# Designing a minibinder against an Arc family DNA-binding protein

The target is an Arc family DNA-binding protein from Acetobacteraceae.

Target sequence: MAREDSQFRIRLPAELKDALEEAAAASGSSFNAELTDRLSRSFWPRSETDPDRATEILDKKIRYLQQDYENAQFAIDAIIAAIPKIAAQDFVGAEIRSLLIGRLADLENEKKEIDKKLNLLDFRRSRGM

Starting minibinder: NKKKKKKKELVEIIAELIQPFAFLKKRRIINRLELAIDDGDDDEEIEKLKKKLKKLRKIFKKLQKVMEKVAEDPDNLEEGIKELVKLLKEVMS

The two are predicted to dock like this:
Amino acid sequence: MAREDSQFRIRLPAELKDALEEAAAASGSSFNAELTDRLSRSFWPRSETDPDRATEILDKKIRYLQQDYENAQFAIDAIIAAIPKIAAQDFVGAEIRSLLIGRLADLENEKKEIDKKLNLLDFRRSRGM
Amino acid sequence: NKKKKKKKELVEIIAELIQPFAFLKKRRIINRLELAIDDGDDDEEIEKLKKKLKKLRKIFKKLQKVMEKVAEDPDNLEEGIKELVKLLKEVMS
Repeated sequence: MAREDSQFRIRLPAELKDALEEAAAASGSSFNAELTDRLSRSFWPRSETDPDRATEILDKKIRYLQQDYENAQFAIDAIIAAIPKIAAQDFVGAEIRSLLIGRLADLENEKKEIDKKLNLLDFRRSRGM
Repeated sequence: NKKKKKKKELVEIIAELIQPFAFLKKRRIINRLELAIDDGDDDEEIEKLKKKLKKLRKIFKKLQKVMEKVAEDPDNLEEGIKELVKLLKEVMS
């Protein structure tokens, strides 16, 4: 898809919009990509789709999610290394430590969400290749 | 003396934390931008991602200015630490 593609506004029934959002989230795709893929399949069945390009994009999505997982772990490791260096007795130090601890919890949750997406994309790749 | 040395150490710790988090955030935004282009997302989503990169570049500039201010005059240490905590919150959000 090229950036020179046309843009337009449409109205969708709320139920259809919600279904597309759920499908996009489940497949790790943007809303636009999910909508475009389903519309394309309606006009050009899978046998006419470029499977090499679709495989390349899916592989890239998986690779970037794996990178996000590793980056989240790197950030976790950086926080764990920094906390002992910050004095808890000082008010400012206590604030910083509290911020870092909260971010650890967020990063652990992020890793779990990335794992969920990776499992879905791996399953899609094994089925739709 | 002791308090000043301790504040200088805290400045260094916070600045060292800001840089890797900002780098990782930058990398993630670039990856999302590349995928958005590949997926054919509309211009609104692309511009949203470009705005995030521009905001991140401003954080690097602010960090540089805070470190210069602290280096020029140790009396700026307390204000510098407050500014660095704000930047840390921003890159971690």

Every structure here, and every gain, loss or lack of change, is a computational estimate rather than a measurement.

1. Arg28 to Asn with Gly40 to Ser gave a far poorer predicted binder than the starting design. Arg28, in the binder's first helix, had formed salt bridges with the target's Asp68 and Glu110, while Gly40 sat in a loop with no lasting contact. The variant could not be placed reliably on the target, so the cause could lie in the lost charge, the loop's loss of a flexible glycine, or both.

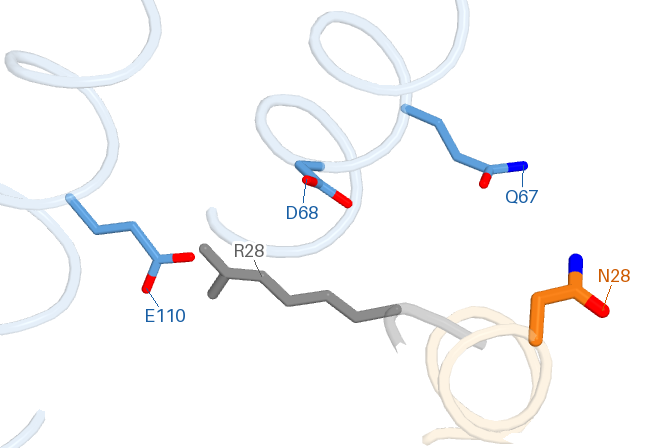
Arg28 to Asn, overlaid on the earlier pose near Gln67, Asp68 and Glu110, with the old side chain gray, the new one orange and target residues blue. Each close-up shows one of several predicted models, with close polar atoms joined by dashes; the text goes by what most predictions agree on, which may be fewer bonds.

2. Leu24 to Asn with Asp39 to Glu outperformed the starting design in silico and became the best design so far. Leu24 had rested against the target's Asn71 and Phe74, whereas Asn24 hydrogen-bonded to the Asn71 backbone. Glu39 preserved the salt bridge to the target's Lys61. The binder's Pro20 now met Phe74, and its Phe21 reached Arg103 and Leu107, so the first helix may have seated better.

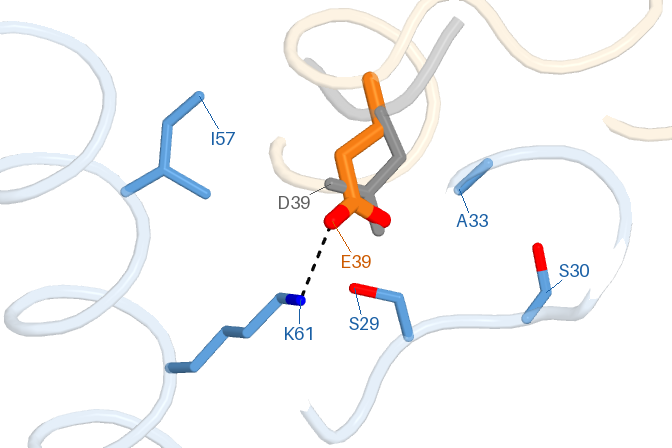
Asp39 to Glu, with the target's Ser29, Ser30, Ala33, Ile57 and Lys61.

3. Leu10 to Gly with Leu88 to Asp was predicted to be deleterious. Glycine gave up the first helix's contact with the target's Ile86 and Ile96. In the third helix, Asp88 still touched the target's Leu99 and gained a salt bridge to Arg103, but the binder shifted. That bridge probably could not repay the removal of hydrophobic side chains facing a greasy surface.

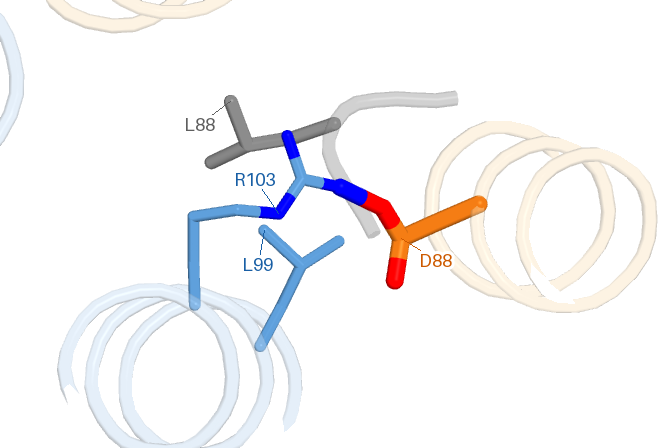
Leu88 to Asp beside the target's Leu99 and Arg103, with the old binder overlaid on the new pose.

4. Ile14 to Thr with Phe21 to Met was predicted to be neutral, and neither was kept. Thr14 only grazed the target's Ile96, where isoleucine had packed. Met21 held on to the target's Ile79 but lost phenylalanine's contacts with Ala75, Arg103 and Leu107. The binder's Ile81 picked up Val92, which may have offset the thinner packing.

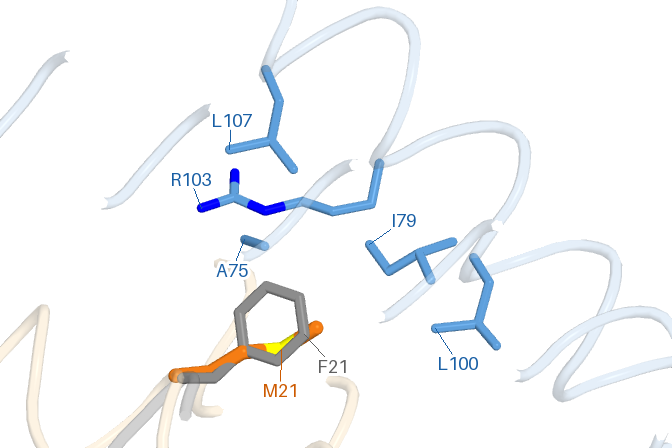
Phe21 to Met among the target's Ala75, Ile79, Leu100, Arg103 and Leu107.

5. Phe21 to Gln with Arg28 to Ser underperformed in silico. Gln21 stayed against the target's Ala75 and Ile79, hydrogen-bonding to the Ala75 backbone and to Arg103. Ser28 lost arginine's salt bridges and hardly reached the target's Asp68, while the binder's Leu10 came away from Ile86 and Ile96. Since methionine had been tolerated at 21, a polar amide may suit this largely hydrophobic spot less well, though the mutations were not separated.

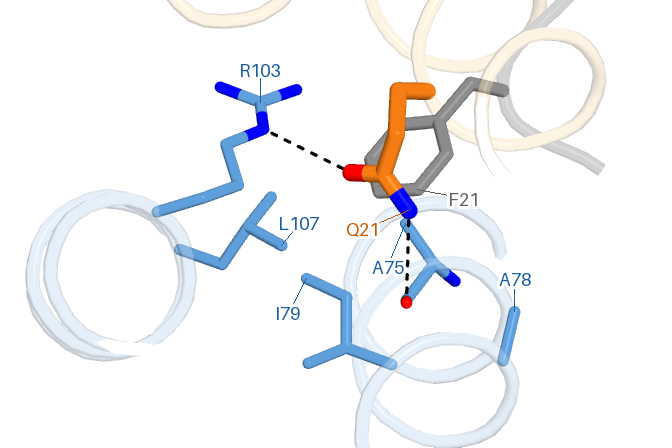
Phe21 to Gln, with the target's Ala75, Ala78, Ile79, Arg103 and Leu107.

6. Asp43 to Glu with Met92 to Phe made no appreciable difference in silico. In the second helix, Glu43 traded a salt bridge with the target's Arg3 for contact with Gln7. Near the binder's C-terminus, Phe92 covered the target's Leu99, Leu100 and Arg103 as methionine had, without the backbone hydrogen bond to Arg103. Neither polar interaction appeared essential.

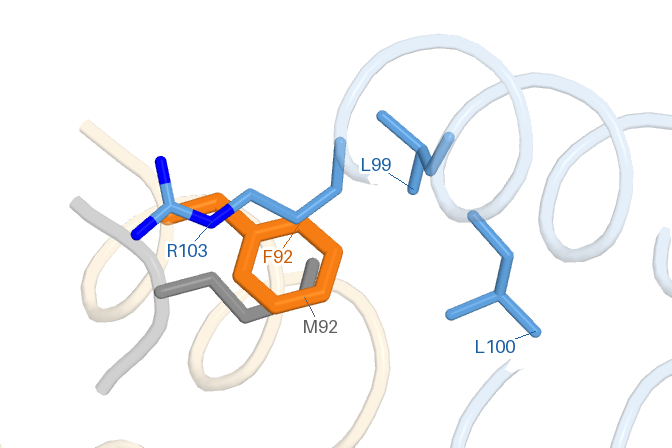
Met92 to Phe against the target's Leu99, Leu100 and Arg103.

7. Asn31 to Met with Asp43 to Trp produced a poorer predicted binder. Met31 still lay against the target's Tyr64 but could not replace asparagine's hydrogen bond to Gln67, and Trp43 found no stable partner. The binder shifted, bringing its Glu34 near both the target's Arg38 and the target's own, like-charged Glu34. The Arg3 bridge had already proved dispensable, so the lost hydrogen bond or the bulky tryptophan seemed likelier causes.

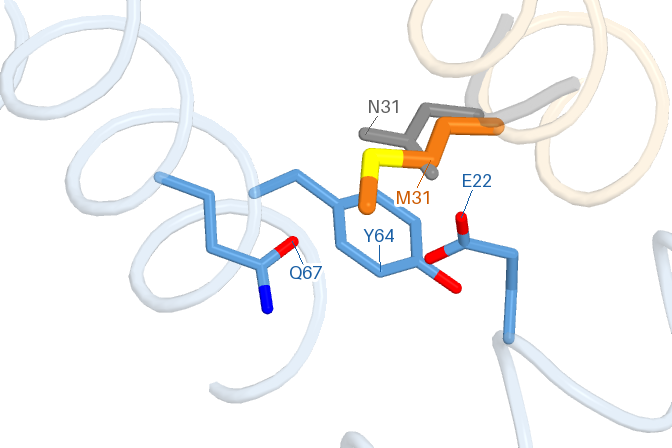
Asn31 to Met near the target's Glu22, Tyr64 and Gln67, with the old binder overlaid on the new pose.

8. Ile14 to Leu with Asp43 to Asn left the prediction about level and was set aside. Leucine packed against the target's Ile96 just as isoleucine had. Uncharged Asn43 lost the Arg3 salt bridge, again suggesting that this pairing contributed little.

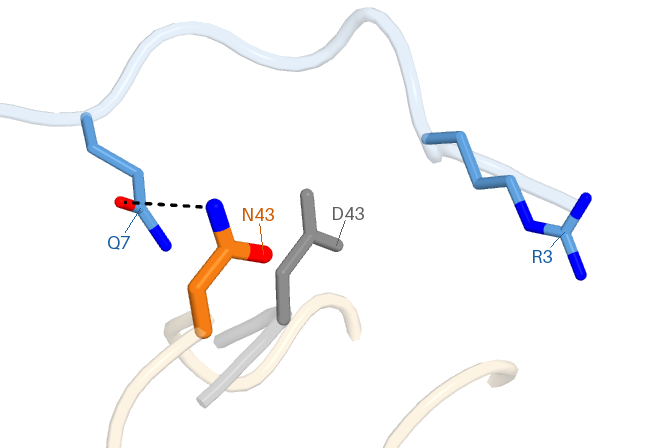
Asp43 to Asn beside the target's Arg3 and Gln7.

9. Ile14 to Leu with Arg28 to Ser gave a better predicted binder, and both mutations were carried forward. Leu14 maintained the contact with the target's Ile96, and Ser28 replaced arginine's salt bridges with a hydrogen bond to Asp68. The binder's Lys7 reached the target's Phe91, its Glu34 paired with Lys60, and its Phe21 swapped Arg103 and Leu107 for Ala78. A small polar residue at 28 may have let the helix settle differently. Its success here also pointed to Gln21 as the likelier problem in variant 5.

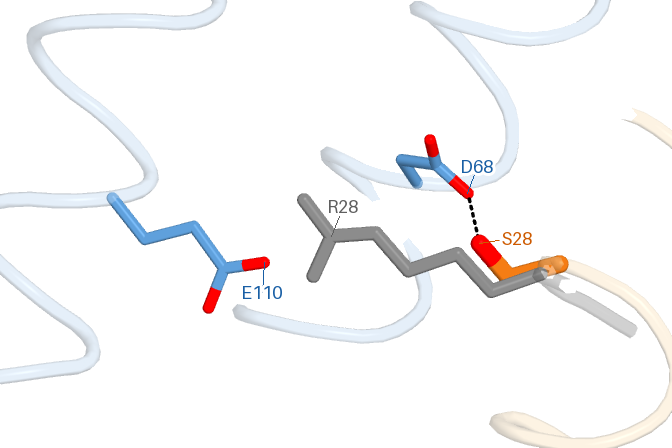
Arg28 to Ser, with the target's Asp68 and Glu110.

10. Asp43 to His with Lys89 to His was a deleterious pair by prediction. Asp43 had only brushed the target by now, so had little contact to lose. Lys89, in the third helix, had lain along the target's Leu99 and formed a salt bridge with Glu95. Shorter, mostly uncharged histidine kept only the Leu99 contact, and the binder shifted, plausibly because that charge pair had helped position it.

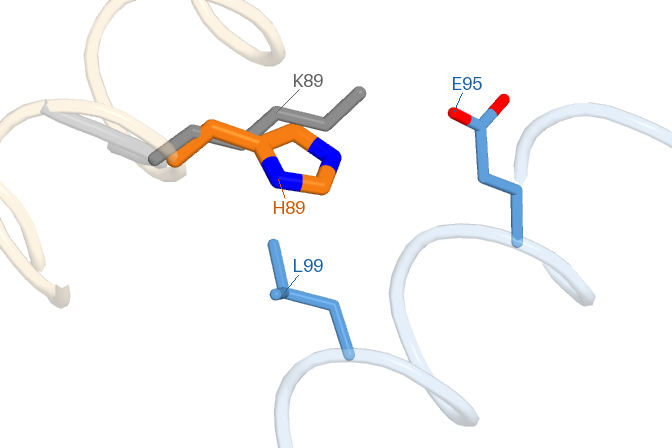
Lys89 to His near the target's Glu95 and Leu99, with the old binder overlaid on the new pose.

11. Leu10 to Ile with Asp41 to Asn came out neutral in silico and was not adopted. Ile10 lost the target's Ile86 and only skimmed Ile96, while Asn41 dropped the loop's hydrogen bond to Ser30. Contacts with the target's Phe91 also disappeared. The contacts do not explain why these losses cost so little.

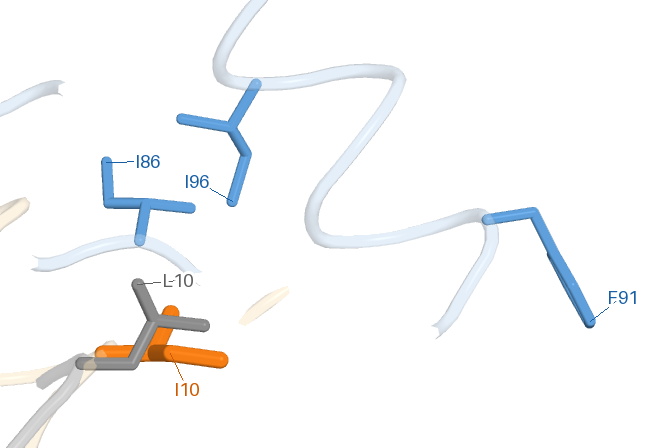
Leu10 to Ile among the target's Ile86, Phe91 and Ile96.

12. Leu35 to Asn with Leu88 to Arg was predicted to be severely deleterious, leaving no trustworthy binding pose. Leu35, late in the first helix, had nestled against the target's Tyr64, Lys60 and Lys61, whose ring and long carbon chains offer a nonpolar surface. Leu88 had packed against the target's Leu99. Making both polar probably undermined widely separated hydrophobic anchors, though their shares of the damage are unknown.

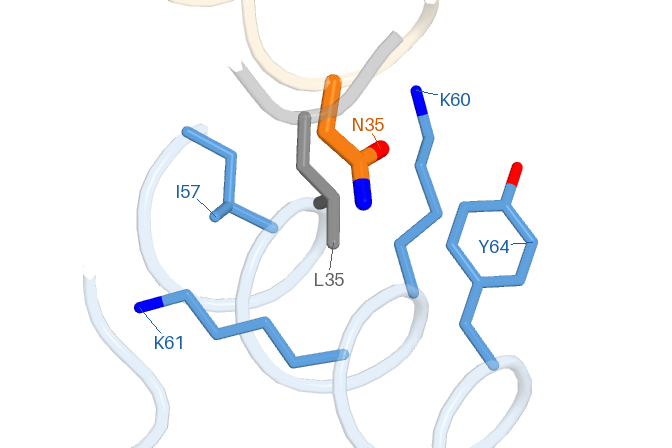
Leu35 to Asn, overlaid on the earlier pose with the target's Ile57, Lys60, Lys61 and Tyr64.

13. Asn24 to Thr with Glu78 to Tyr underperformed the best design so far in silico. Thr24 touched the target's Asn71, as asparagine had. In the third helix, Tyr78 lost glutamate's contact with the target's Phe91, and the binder's Lys7 and Ile81 also left that ring. Similar losses had been tolerated in variant 11, so they are an incomplete explanation.

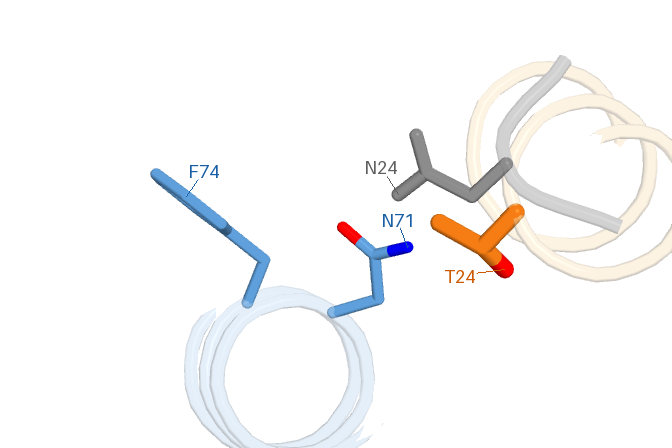
Asn24 to Thr beside the target's Asn71 and Phe74.

14. Leu10 to Phe with Ile46 to Val yielded a poorer predicted binder. Phe10 kept the target's Ile86 but reached Gln89 and Val92 instead of Ile96, which the binder's Leu14 also lost. Position 46, in the second helix, barely met the target's Arg3 either way. The aromatic ring may have been too bulky for close packing around Ile96.

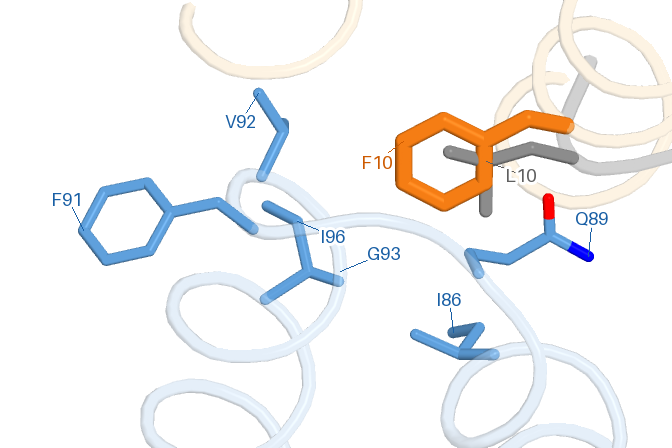
Leu10 to Phe, with the target's Ile86, Gln89, Phe91, Val92, Gly93 and Ile96.

15. Pro20 to Ile with Met92 to Ile was predicted to be beneficial and became the best design so far. Ile20 extended proline's contact with the target's Phe74 to Ala75. Ile92 retained only the packing against Arg103, but the binder's Phe21 now reached Leu100 and Arg103, and its Leu17 met Ile79. Removing a mid-helix proline may have steadied the first helix while adding hydrophobic contact, although neither mutation was tested alone.

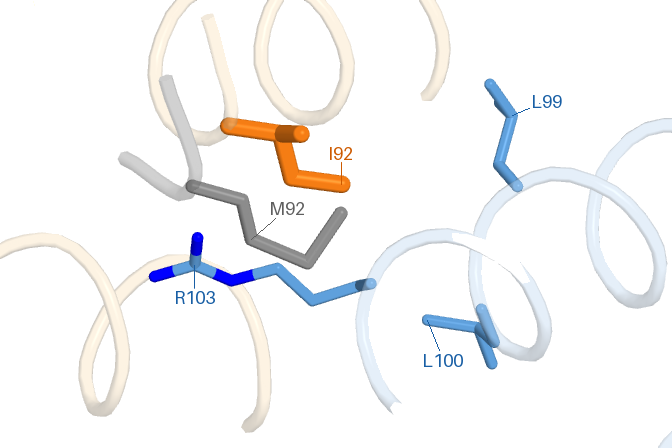
Met92 to Ile near the target's Leu99, Leu100 and Arg103.

16. Glu44 to Ala with Ile92 to Phe had a neutral predicted effect and was not retained. Position 44, in the second helix, made no lasting contact in either form. Phe92 regained the target's Leu99 and Leu100, but the binder's Leu88 lost Leu99 and its Phe21 lost Leu100, suggesting that the packing was simply redistributed.

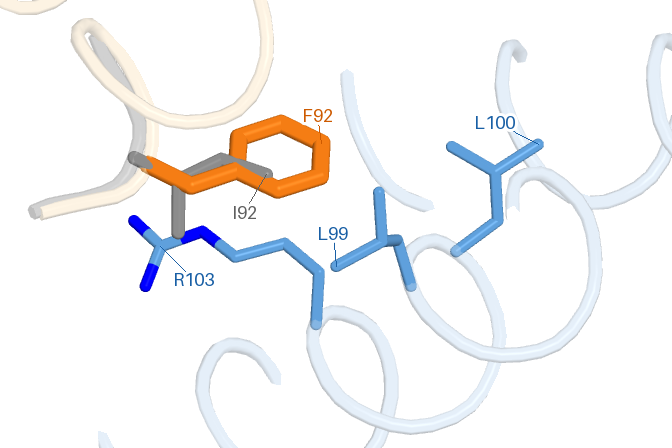
Ile92 to Phe against the target's Leu99, Leu100 and Arg103.

The best design overall was variant 15, a far better predicted binder than the start, with a confidently modelled interface. It carried Ile14 to Leu, Pro20 to Ile, Leu24 to Asn, Arg28 to Ser, Asp39 to Glu and Met92 to Ile.

Final sequence: NKKKKKKKELVEILAELIQIFAFNKKRSIINRLELAIDEGDDDEEIEKLKKKLKKLRKIFKKLQKVMEKVAEDPDNLEEGIKELVKLLKEVIS

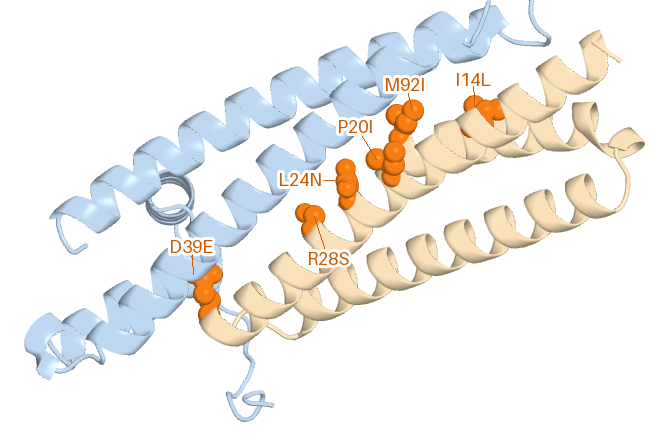
The final complex, with the target pale blue, the binder pale orange and side chains that differ from the start as orange spheres.

Because mutations came in pairs, preferences at single positions remain inferences. The predictions favor a hydrophobic face spanning the binder's first and third helices. Leu10, Ile13, Leu14 and Val85 cover the target's Ile86 and Ile96, while Leu17, Ile20 and Phe21 cover Phe74, Ala75, Ile79 and Leu100. They also favor keeping leucine at 88 against the target's Leu99, and at 35 against Tyr64 and the neighboring lysines. Binder position 92 accepted Met, Ile or Phe.

At the binder's polar positions, the predictions favor Asn24 by the target's Asn71, a small Ser28 near Asp68, and Asn31 bonded to Gln67. They also favor acidic residues at 38 and 39 facing the target's Arg53, Lys60 and Lys61, and Lys89 opposite Glu95. Substitutions to be wary of are glycine or an aromatic ring at 10, a polar residue at 21 or 35, a charge at 88, and tampering with the loop's Gly40. On this target, an extra salt bridge or hydrogen bond did not make up for lost hydrophobic packing in the models.